# Binding an Acidic, Aromatic Face: A Nanobody against a Bacterial DUF3791 Domain

The target is a DUF3791 domain-containing protein from bacteria, and the binder is a nanobody. The site poses a mixed problem: acidic side chains sit beside exposed aromatic rings, with a small, flat nonpolar patch nearby. A binder must answer the charge without giving up contact with the rings. Every structure and every outcome here is computed, not measured, so whether any design really binds is unknown.

Target: MDKKILEFITFTIGSIANSVHKSPSEIYKILKQTNIIDGYLVPAYDVLHTFSRQYLVNDIIEFLEEKGVKLC

Starting nanobody: QVQLVESGGGLVQAGGSLRLSCVVSGSVSSNYIMGWYRQAPGKQRELVAAITRRGVIVYVDSVKGRFTISKDNAKKTVYLQMNSLKPEDTADYFCNLLELGYRPRTVWGQGTQVTVSS

Structure prediction before any mutation:
């Protein structure tokens, strides 16, 4: 995996974890199980890395809700 | 079985305009991103513009205010309106579709050449 993409995934996990007050480990498991890491963050890196932190976090929370997963 | 066919490229003088079209054929999931990339000779392919699944539009800084991406869902067509063209916009332009989901898939068109003369 490209180093830039890995850094982006790590940044995204941390940003969500801070926003919803959960551990990064818990967020990683959720994003992996719902295929957001491999099916969204990795393949759409060229577009998604241009988003602001707040927009990216909100986009993924909404995507999780579409998949039936709610973060507190 | 998803295919992208670009058209509308050509030779144009600086300051001119062109409209690229990308027709999508085949079955596409509702969760995708479409965009335009370009590649000048000897350079890496770069993003020009994209439309995300939520309908958010992204442009690279060098084309903001000059290029407009749009979509016609009924015709399954994505457009790139290129105004105020410059010689540095000369490149091969590629339509891109990124299918998102369990098995993400990238589809590229064959490209359409845009040449901007001074």
């Amino acid at each position: 995996m490209d180093k830039k993409i890995l850094e982006f995934i790590t940044f995204t996990i941390g940003s969500i974890a801070n926003s919803v007050h959960k551990s990064p480990s818990e967020i990683y498991k959720i994003l992996k199980q719902t295929n957001i890491i491999d099916g969204y963050l990795v393949p759409a890196y060229d577009v998604l890395h241009t988003f602001s932190r707040q927009y990216l976090v909100n986009d993924i929370i909404e995507f999780l809700e579409e998949k039936g997963v709610k973060l507190c | 079985q998803v295919q992208l066919v670009e058209s509308g490229g050509g030779l144009v003088q600086a300051g001119g305009s062109l409209r690229l079209s990308c027709v999508v054929s085949g079955s596409v999931s509702s969760n995708y991103i479409m965009g335009w990339y370009r590649q000048a000779p000897g350079k890496q392919r770069e993003l020009v513009a994209a439309i995300t699944r939520r309908g958010v539009i992204v442009y690279v800084d060098s084309v903001k205010g000059r290029f407009t991406i749009s979509k016609d869902n009924a015709k399954k067509t994505v457009y790139l309106q290129m105004n105020s063209l410059k010689p540095e916009d000369t490149a091969d332009y590629f339509c891109n579709l990124l299918e998102l989901g369990y098995r993400p898939r990238t589809v590229w068109g064959q490209g359409t050449q845009v040449t901007v003369s001074s």

Numbering is sequential along each chain shown, not a standard antibody scheme. In the starting model, CDR2 residues R53 and R54 face the target's acids D59 and E62, while V56 rests on its Y55. In CDR3, L98 covers P43 and A44, L100 covers Y40, and P104 sits against G39 and P43. Framework residue Y37 bonds to D46. This is the first baseline.

## R54K

The R54K swap in CDR2 is predicted to preserve affinity for the target, so the baseline stands. R54 forms salt bridges with the target's D59 and E62; K54 keeps only the one to E62. Both side chains are positive, which probably explains why so little changes.

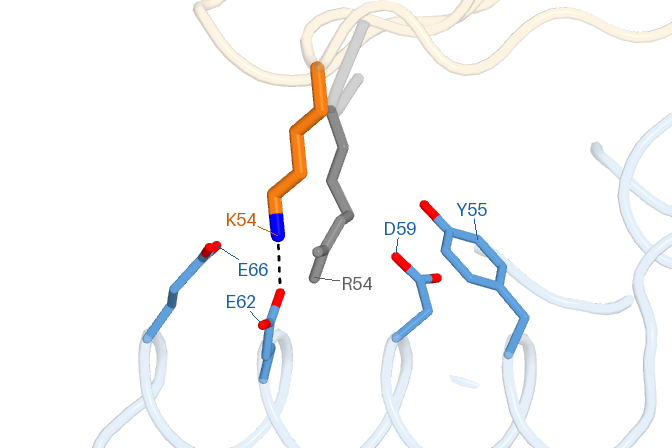
The R54K swap near Y55, D59, E62 and E66 of the target, with the old side chain gray, the new one orange and the target's residues blue. Here and below, any dashes link polar atoms that lie close in one sampled model; the text counts only contacts that most of the models share.

## R53M, G101N and P104L

Applied together to the baseline, R53M, G101N and P104L are predicted to disfavor binding, and none is kept. R53 pairs with the target's D59 and covers F63, G101 makes a backbone hydrogen bond to N35, and P104 touches G39 and P43. The new complex is not modeled confidently enough to read its contacts. Losing R53's positive charge may hurt, but the three swaps cannot be separated.

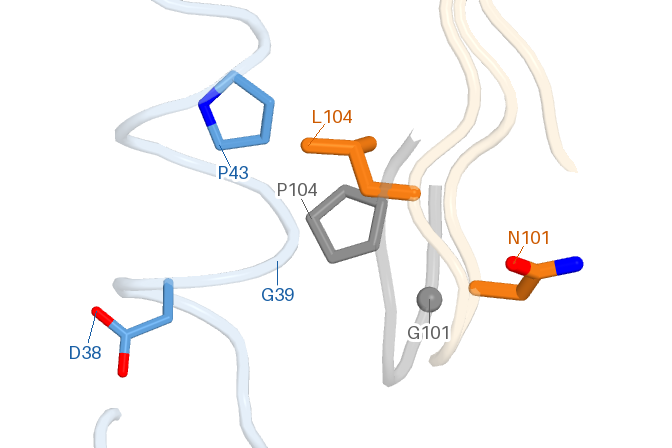
The P104L and G101N swaps near D38, G39 and P43 of the target.

## L98I

It seems that the L98I variant would bind the target about as strongly as the baseline, which stays in place. L98, in CDR3, packs against the target's P43 and A44; I98 holds P43 alone. The swap trades one nonpolar side chain for another of similar size, a likely reason for the small effect.

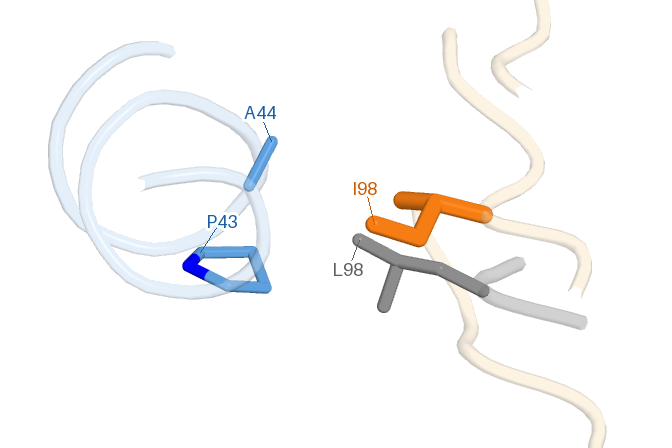
The L98I swap near P43 and A44 of the target.

## T52F, R54I and P104N

With T52F, R54I and P104N in place, the nanobody is predicted to associate far less readily than the baseline, so all three are dropped. T52 only grazes the target's V47 and F51, R54 pairs with D59 and E62, and P104 rests on G39 and P43. Again the new pose is too uncertain to interpret. R54I removes a positive charge facing two acids, a plausible contributor, though not an isolated one.

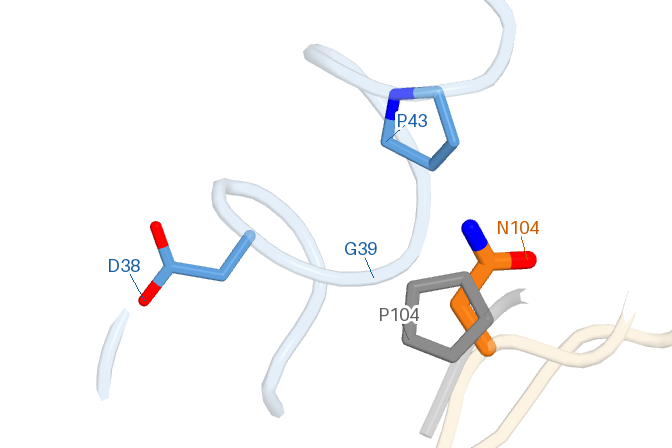
The P104N swap near D38, G39 and P43 of the target.

## V56K

V56K likely favors complex formation, by a large predicted margin, and K56 joins the baseline. V56, in CDR2, packs on the target's Y55; K56 covers both Y55 and F51. R53 also gains contact with Y40, and R54 with E62. The longer side chain can span more of the aromatic surface, and its positive charge probably suits an acidic site.

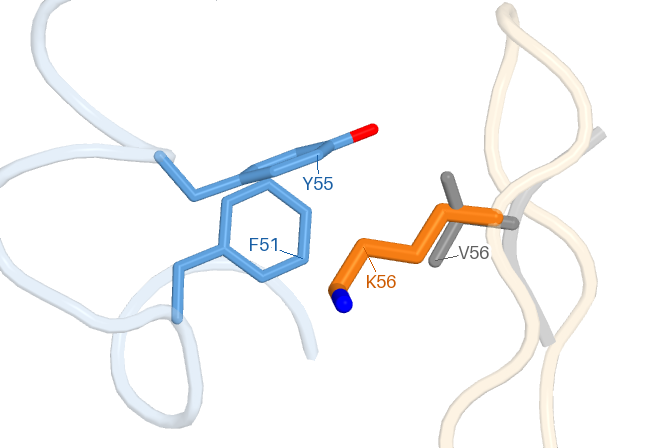
The V56K swap near F51 and Y55 of the target.

## N31Y

The N31Y swap in CDR1 is predicted to reduce affinity for the target, and N31 is retained. N31 scarcely meets the target's F63, whereas Y31 packs against it. That gain comes with a loss: R53 no longer touches Y40. The bulkier side chain may disturb its neighbor.

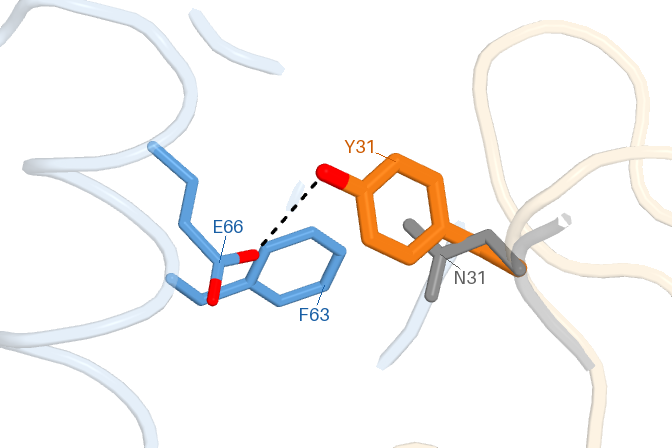
The N31Y swap near F63 and E66 of the target.

## R53K, K56L and L100K

Applied together to the baseline, R53K, K56L and L100K are predicted to disfavor binding strongly, and the baseline is unchanged. R53 had covered the target's Y40 and F63 while pairing with D59 and E66; K53 holds nothing steadily. L56 keeps K56's contacts with F51 and Y55. K100 stays on Y40 and adds F63 and a salt bridge to D59, but the whole pose shifts, and Y37 loses its bond to D46. Losing R53's anchoring is a likely cost, though the swaps are not separated.

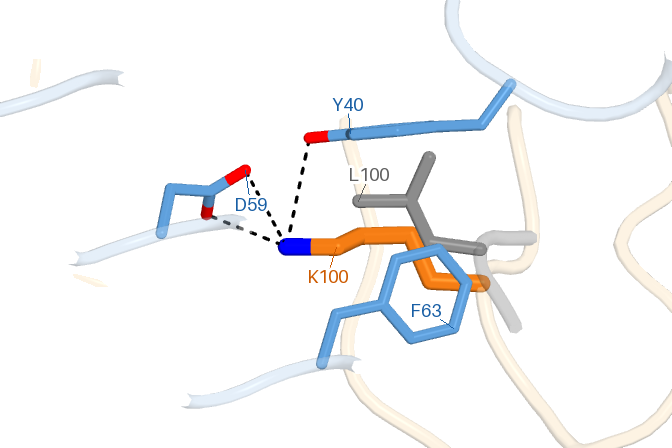
The L100K swap near Y40, D59 and F63 of the target, with the old binder laid onto the new pose.

## L98N

It seems that the L98N variant would bind the target less strongly than the baseline, so L98 remains. L98 packs on the target's P43 and A44; N98 merely grazes P43. P104 also lets go of P43, although A50 gains V47. A polar side chain is probably a poor match for this nonpolar patch.

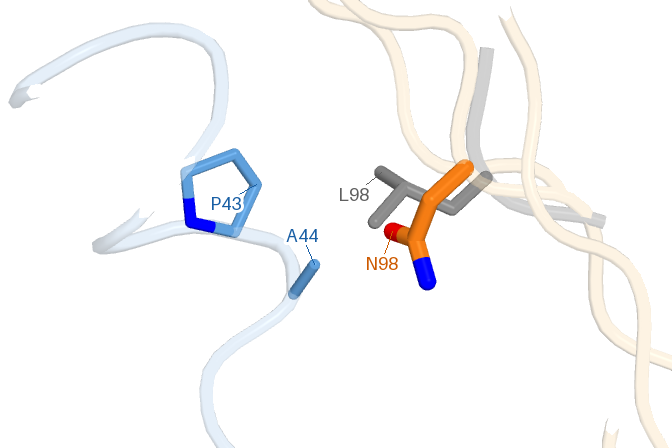
The L98N swap near P43 and A44 of the target.

## L98V

With L98V, the nanobody is predicted to associate more readily than the baseline, and V98 is carried forward. V98 packs on the target's P43 but gives up A44. Elsewhere, A50 gains V47 and G101 gains a backbone-to-backbone hydrogen bond with G39, while Y102 loses its backbone bond to N35. The smaller nonpolar side chain may allow a better local fit, but these mixed changes do not settle the matter.

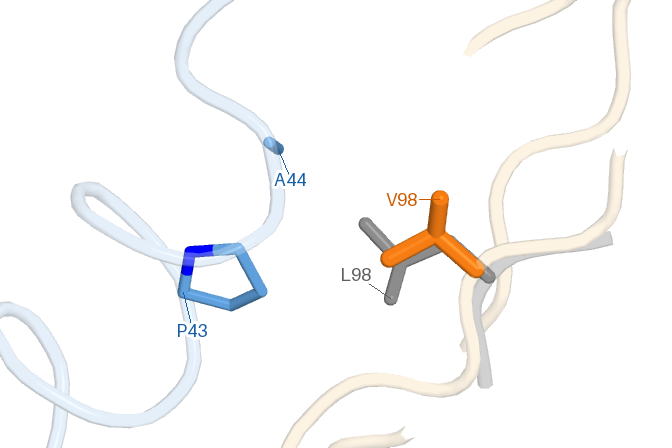
The L98V swap near P43 and A44 of the target.

## I33P, T52L and G101L

Together, I33P, T52L and G101L likely disfavor complex formation by a wide margin, and none is kept. P33 moves onto the target's Y40, and L52 keeps T52's contact with F51. L101, however, loses the backbone bonds that G101 made to N35 and G39, and the pose shifts. Leucine's bulk at a glycine position is a possible cause, but the trio hides each swap's share.

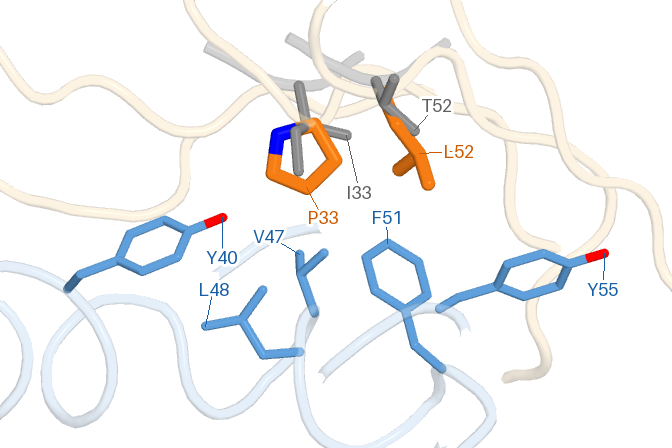
The T52L and I33P swaps near Y40, V47, L48, F51 and Y55 of the target, with the old binder laid onto the new pose.

## R54D

The R54D swap is predicted to reduce affinity for the target greatly, and R54 stays. In the current baseline R54 pairs with the target's E62. D54 instead places a negative charge close to D59 and E62, and K56 loses F51. Repulsion between like charges is the likely reason.

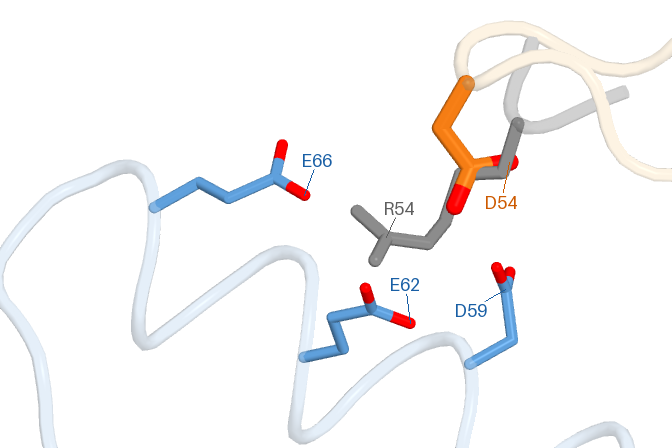
The R54D swap near D59, E62 and E66 of the target.

## T52V, G101D and Y102L

Applied together to the baseline, T52V, G101D and Y102L are predicted to be binding-neutral, and the baseline stands. V52 keeps the target's F51 and adds V47. D101 retains both backbone bonds, to N35 and G39, and gains a salt bridge to K67. L102, like Y102, only brushes N35. The added contacts bring no predicted gain, and the model does not show why.

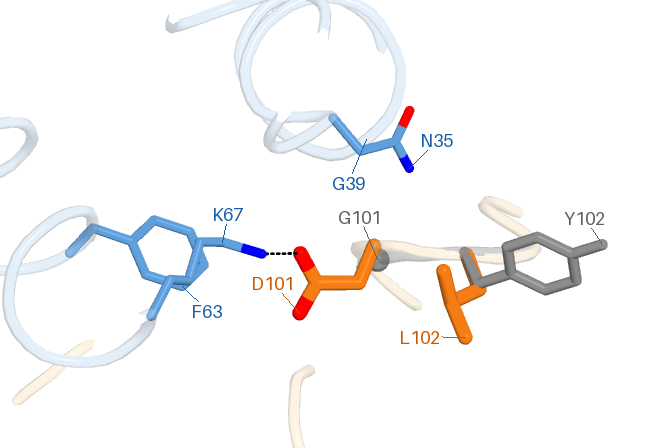
The G101D and Y102L swaps near N35, G39, F63 and K67 of the target.

## L100Q

It seems that the L100Q variant would bind the target far less strongly than the baseline, so L100 is kept. L100 packs on the target's Y40. Q100 touches I36, Y40 and F63 and bonds to the backbone of T34 and N35, yet the pose shifts and R53 loses both Y40 and its salt bridge to D59. A polar side chain probably suits this aromatic spot poorly.

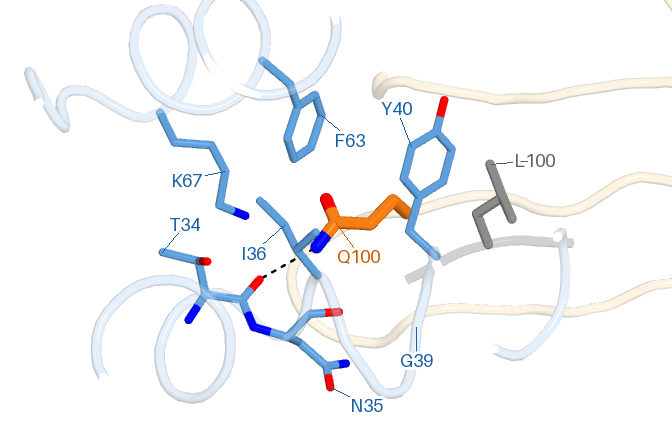
The L100Q swap near T34, N35, I36, G39, Y40, F63 and K67 of the target.

## P104M

With P104M, the nanobody is predicted to associate far less readily than the baseline, and P104 remains. P104 packs on the target's P43; M104 moves to N35 and G39. G101 loses its backbone bonds to those same two residues. The longer side chain may displace the neighboring loop contacts.

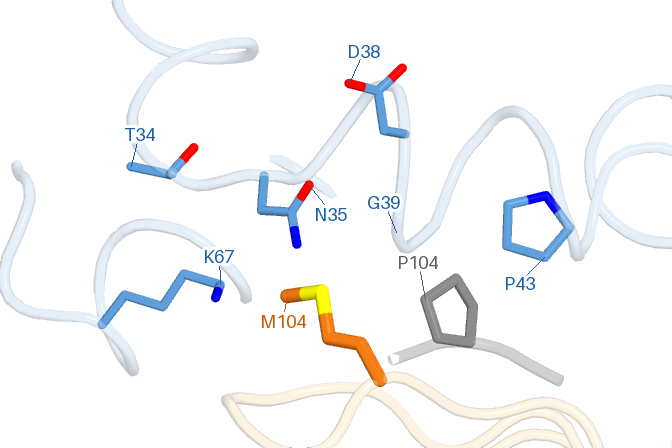
The P104M swap near T34, N35, D38, G39, P43 and K67 of the target.

## T52A, R54K and L100I

Together, T52A, R54K and L100I likely favor complex formation, and all three enter the baseline. A52 only grazes the target's V47 and F51, where T52 had packed on F51, but V58 now covers F51. K54 pairs with E66 instead of E62. I100 keeps Y40 and adds F63, a plausible source of the gain, though the trio leaves credit unassigned.

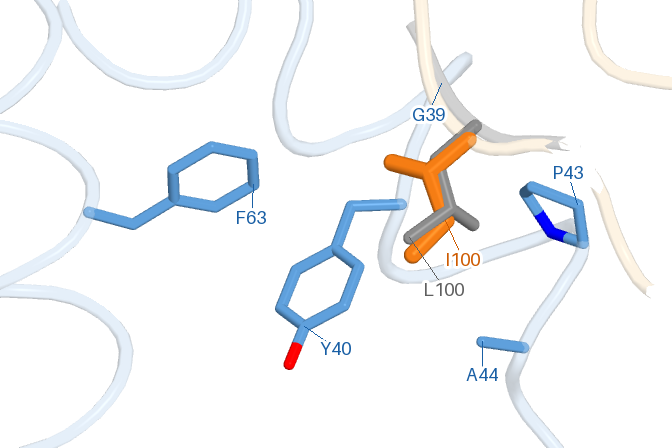
The L100I swap near G39, Y40, P43, A44 and F63 of the target.

## R53K, V98M and I100L

The combination of R53K, V98M and I100L is predicted to reduce affinity for the target greatly, so the baseline holds. K53 still packs on the target's Y40 and F63 and pairs with D59, but loses E66 and the bond to D59's backbone. M98 trades P43 for A44, and L100 gives up F63. Fewer contacts at two positions may explain the drop, without showing which swap matters most.

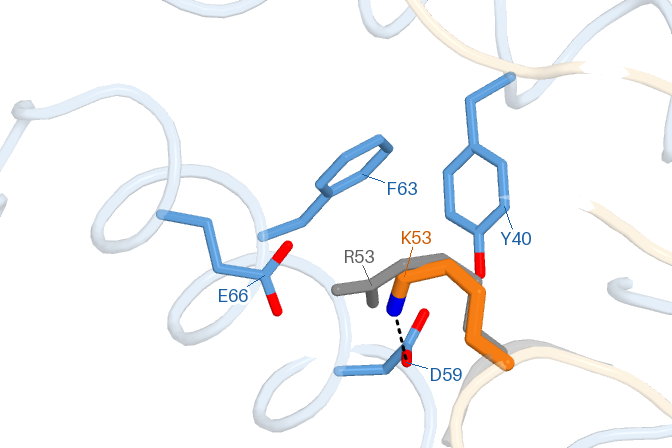
The R53K swap near Y40, D59, F63 and E66 of the target.

## Y102D

Applied to the baseline, Y102D is predicted to be binding-neutral, and Y102 stays. Y102 barely meets the target's N35; D102 barely meets N35 and K67. With so little contact before or after, a small effect is unsurprising.

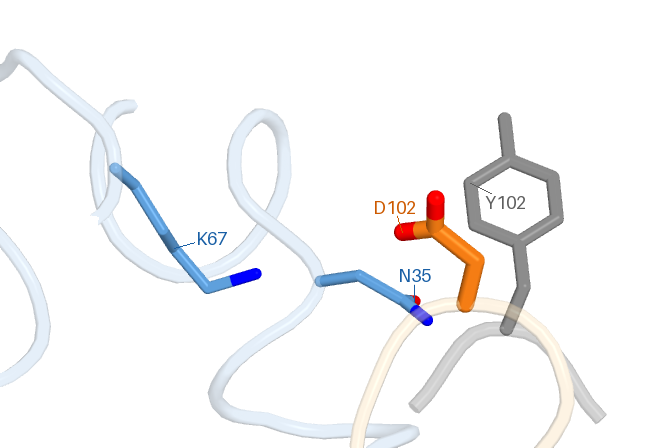
The Y102D swap near N35 and K67 of the target.

## K54Y

It seems that the K54Y variant would bind the target less strongly than the baseline, which keeps K54. Y54 packs on the target's E62 and E66 and hydrogen-bonds to E66, but the salt bridge is gone, and R53 loses its bond to D59's backbone. Giving up positive charge beside these acids is a likely cost.

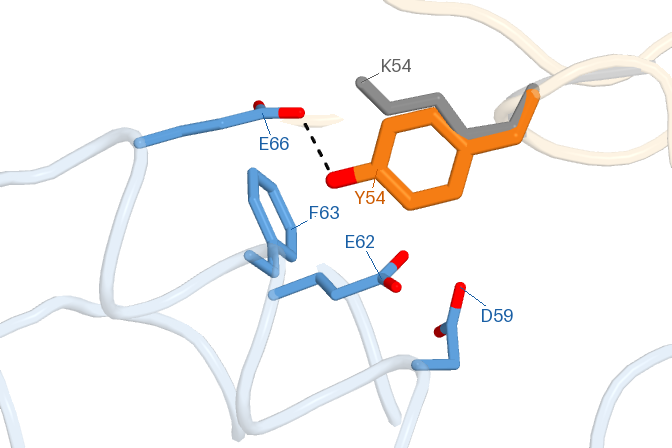
The K54Y swap near D59, E62, F63 and E66 of the target.

## V58T

With V58T, the nanobody is predicted to associate less readily than the baseline, so V58 is retained. T58 still packs on the target's F51 and adds a hydrogen bond to T50, while I33 gains V47 and A52 gains F51. The contacts alone do not explain the loss; a more polar side chain may simply suit F51 less well.

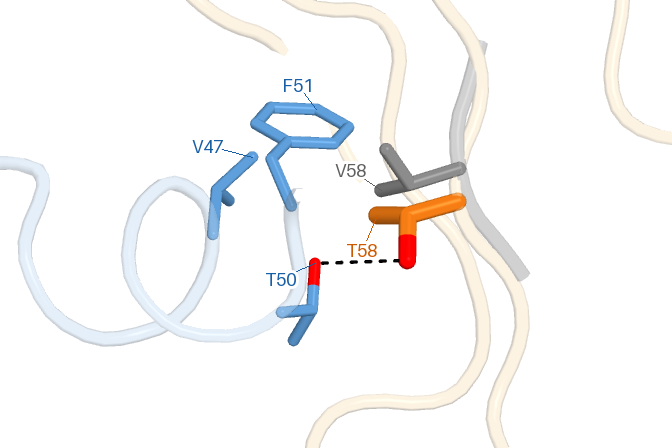
The V58T swap near V47, T50 and F51 of the target.

## The resulting design

The best design carries T52A, R54K, V56K, L98V and L100I, and is predicted to bind far more strongly than the start.

Final nanobody: QVQLVESGGGLVQAGGSLRLSCVVSGSVSSNYIMGWYRQAPGKQRELVAAIARKGKIVYVDSVKGRFTISKDNAKKTVYLQMNSLKPEDTADYFCNLVEIGYRPRTVWGQGTQVTVSS

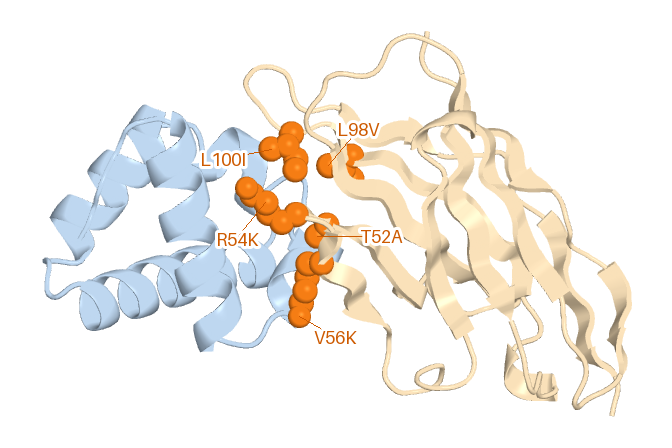
The whole final complex, with the target pale blue, the binder pale orange and the side chains that differ from the start shown as orange spheres.

## What this target wants from a binder

The predictions favor positive charge in CDR2 facing the target's D59, E62 and E66. At 54, arginine and lysine both serve, while aspartate and tyrosine are disfavored. At 53, arginine looks best kept: it joins the acids to Y40 and F63, and every design replacing it fares worse, though always alongside other swaps. K56, lying over F51 and Y55, brings the clearest large gain.

CDR3 calls for compact nonpolar side chains. Valine is favored at 98, against P43, and asparagine is not. At 100, over Y40 and F63, isoleucine belongs to a favored trio, while glutamine is strongly disfavored. P104 is best left alone, as is V58 on F51. G101's backbone bonds to N35 and G39 seem worth protecting, although aspartate there is tolerated in one combination. Position 102 matters little.

The main things to avoid are negative charge near the acids, polar side chains on the nonpolar patch, and judging a swap by its new contacts alone: several variants gain contacts and are still predicted to bind less well.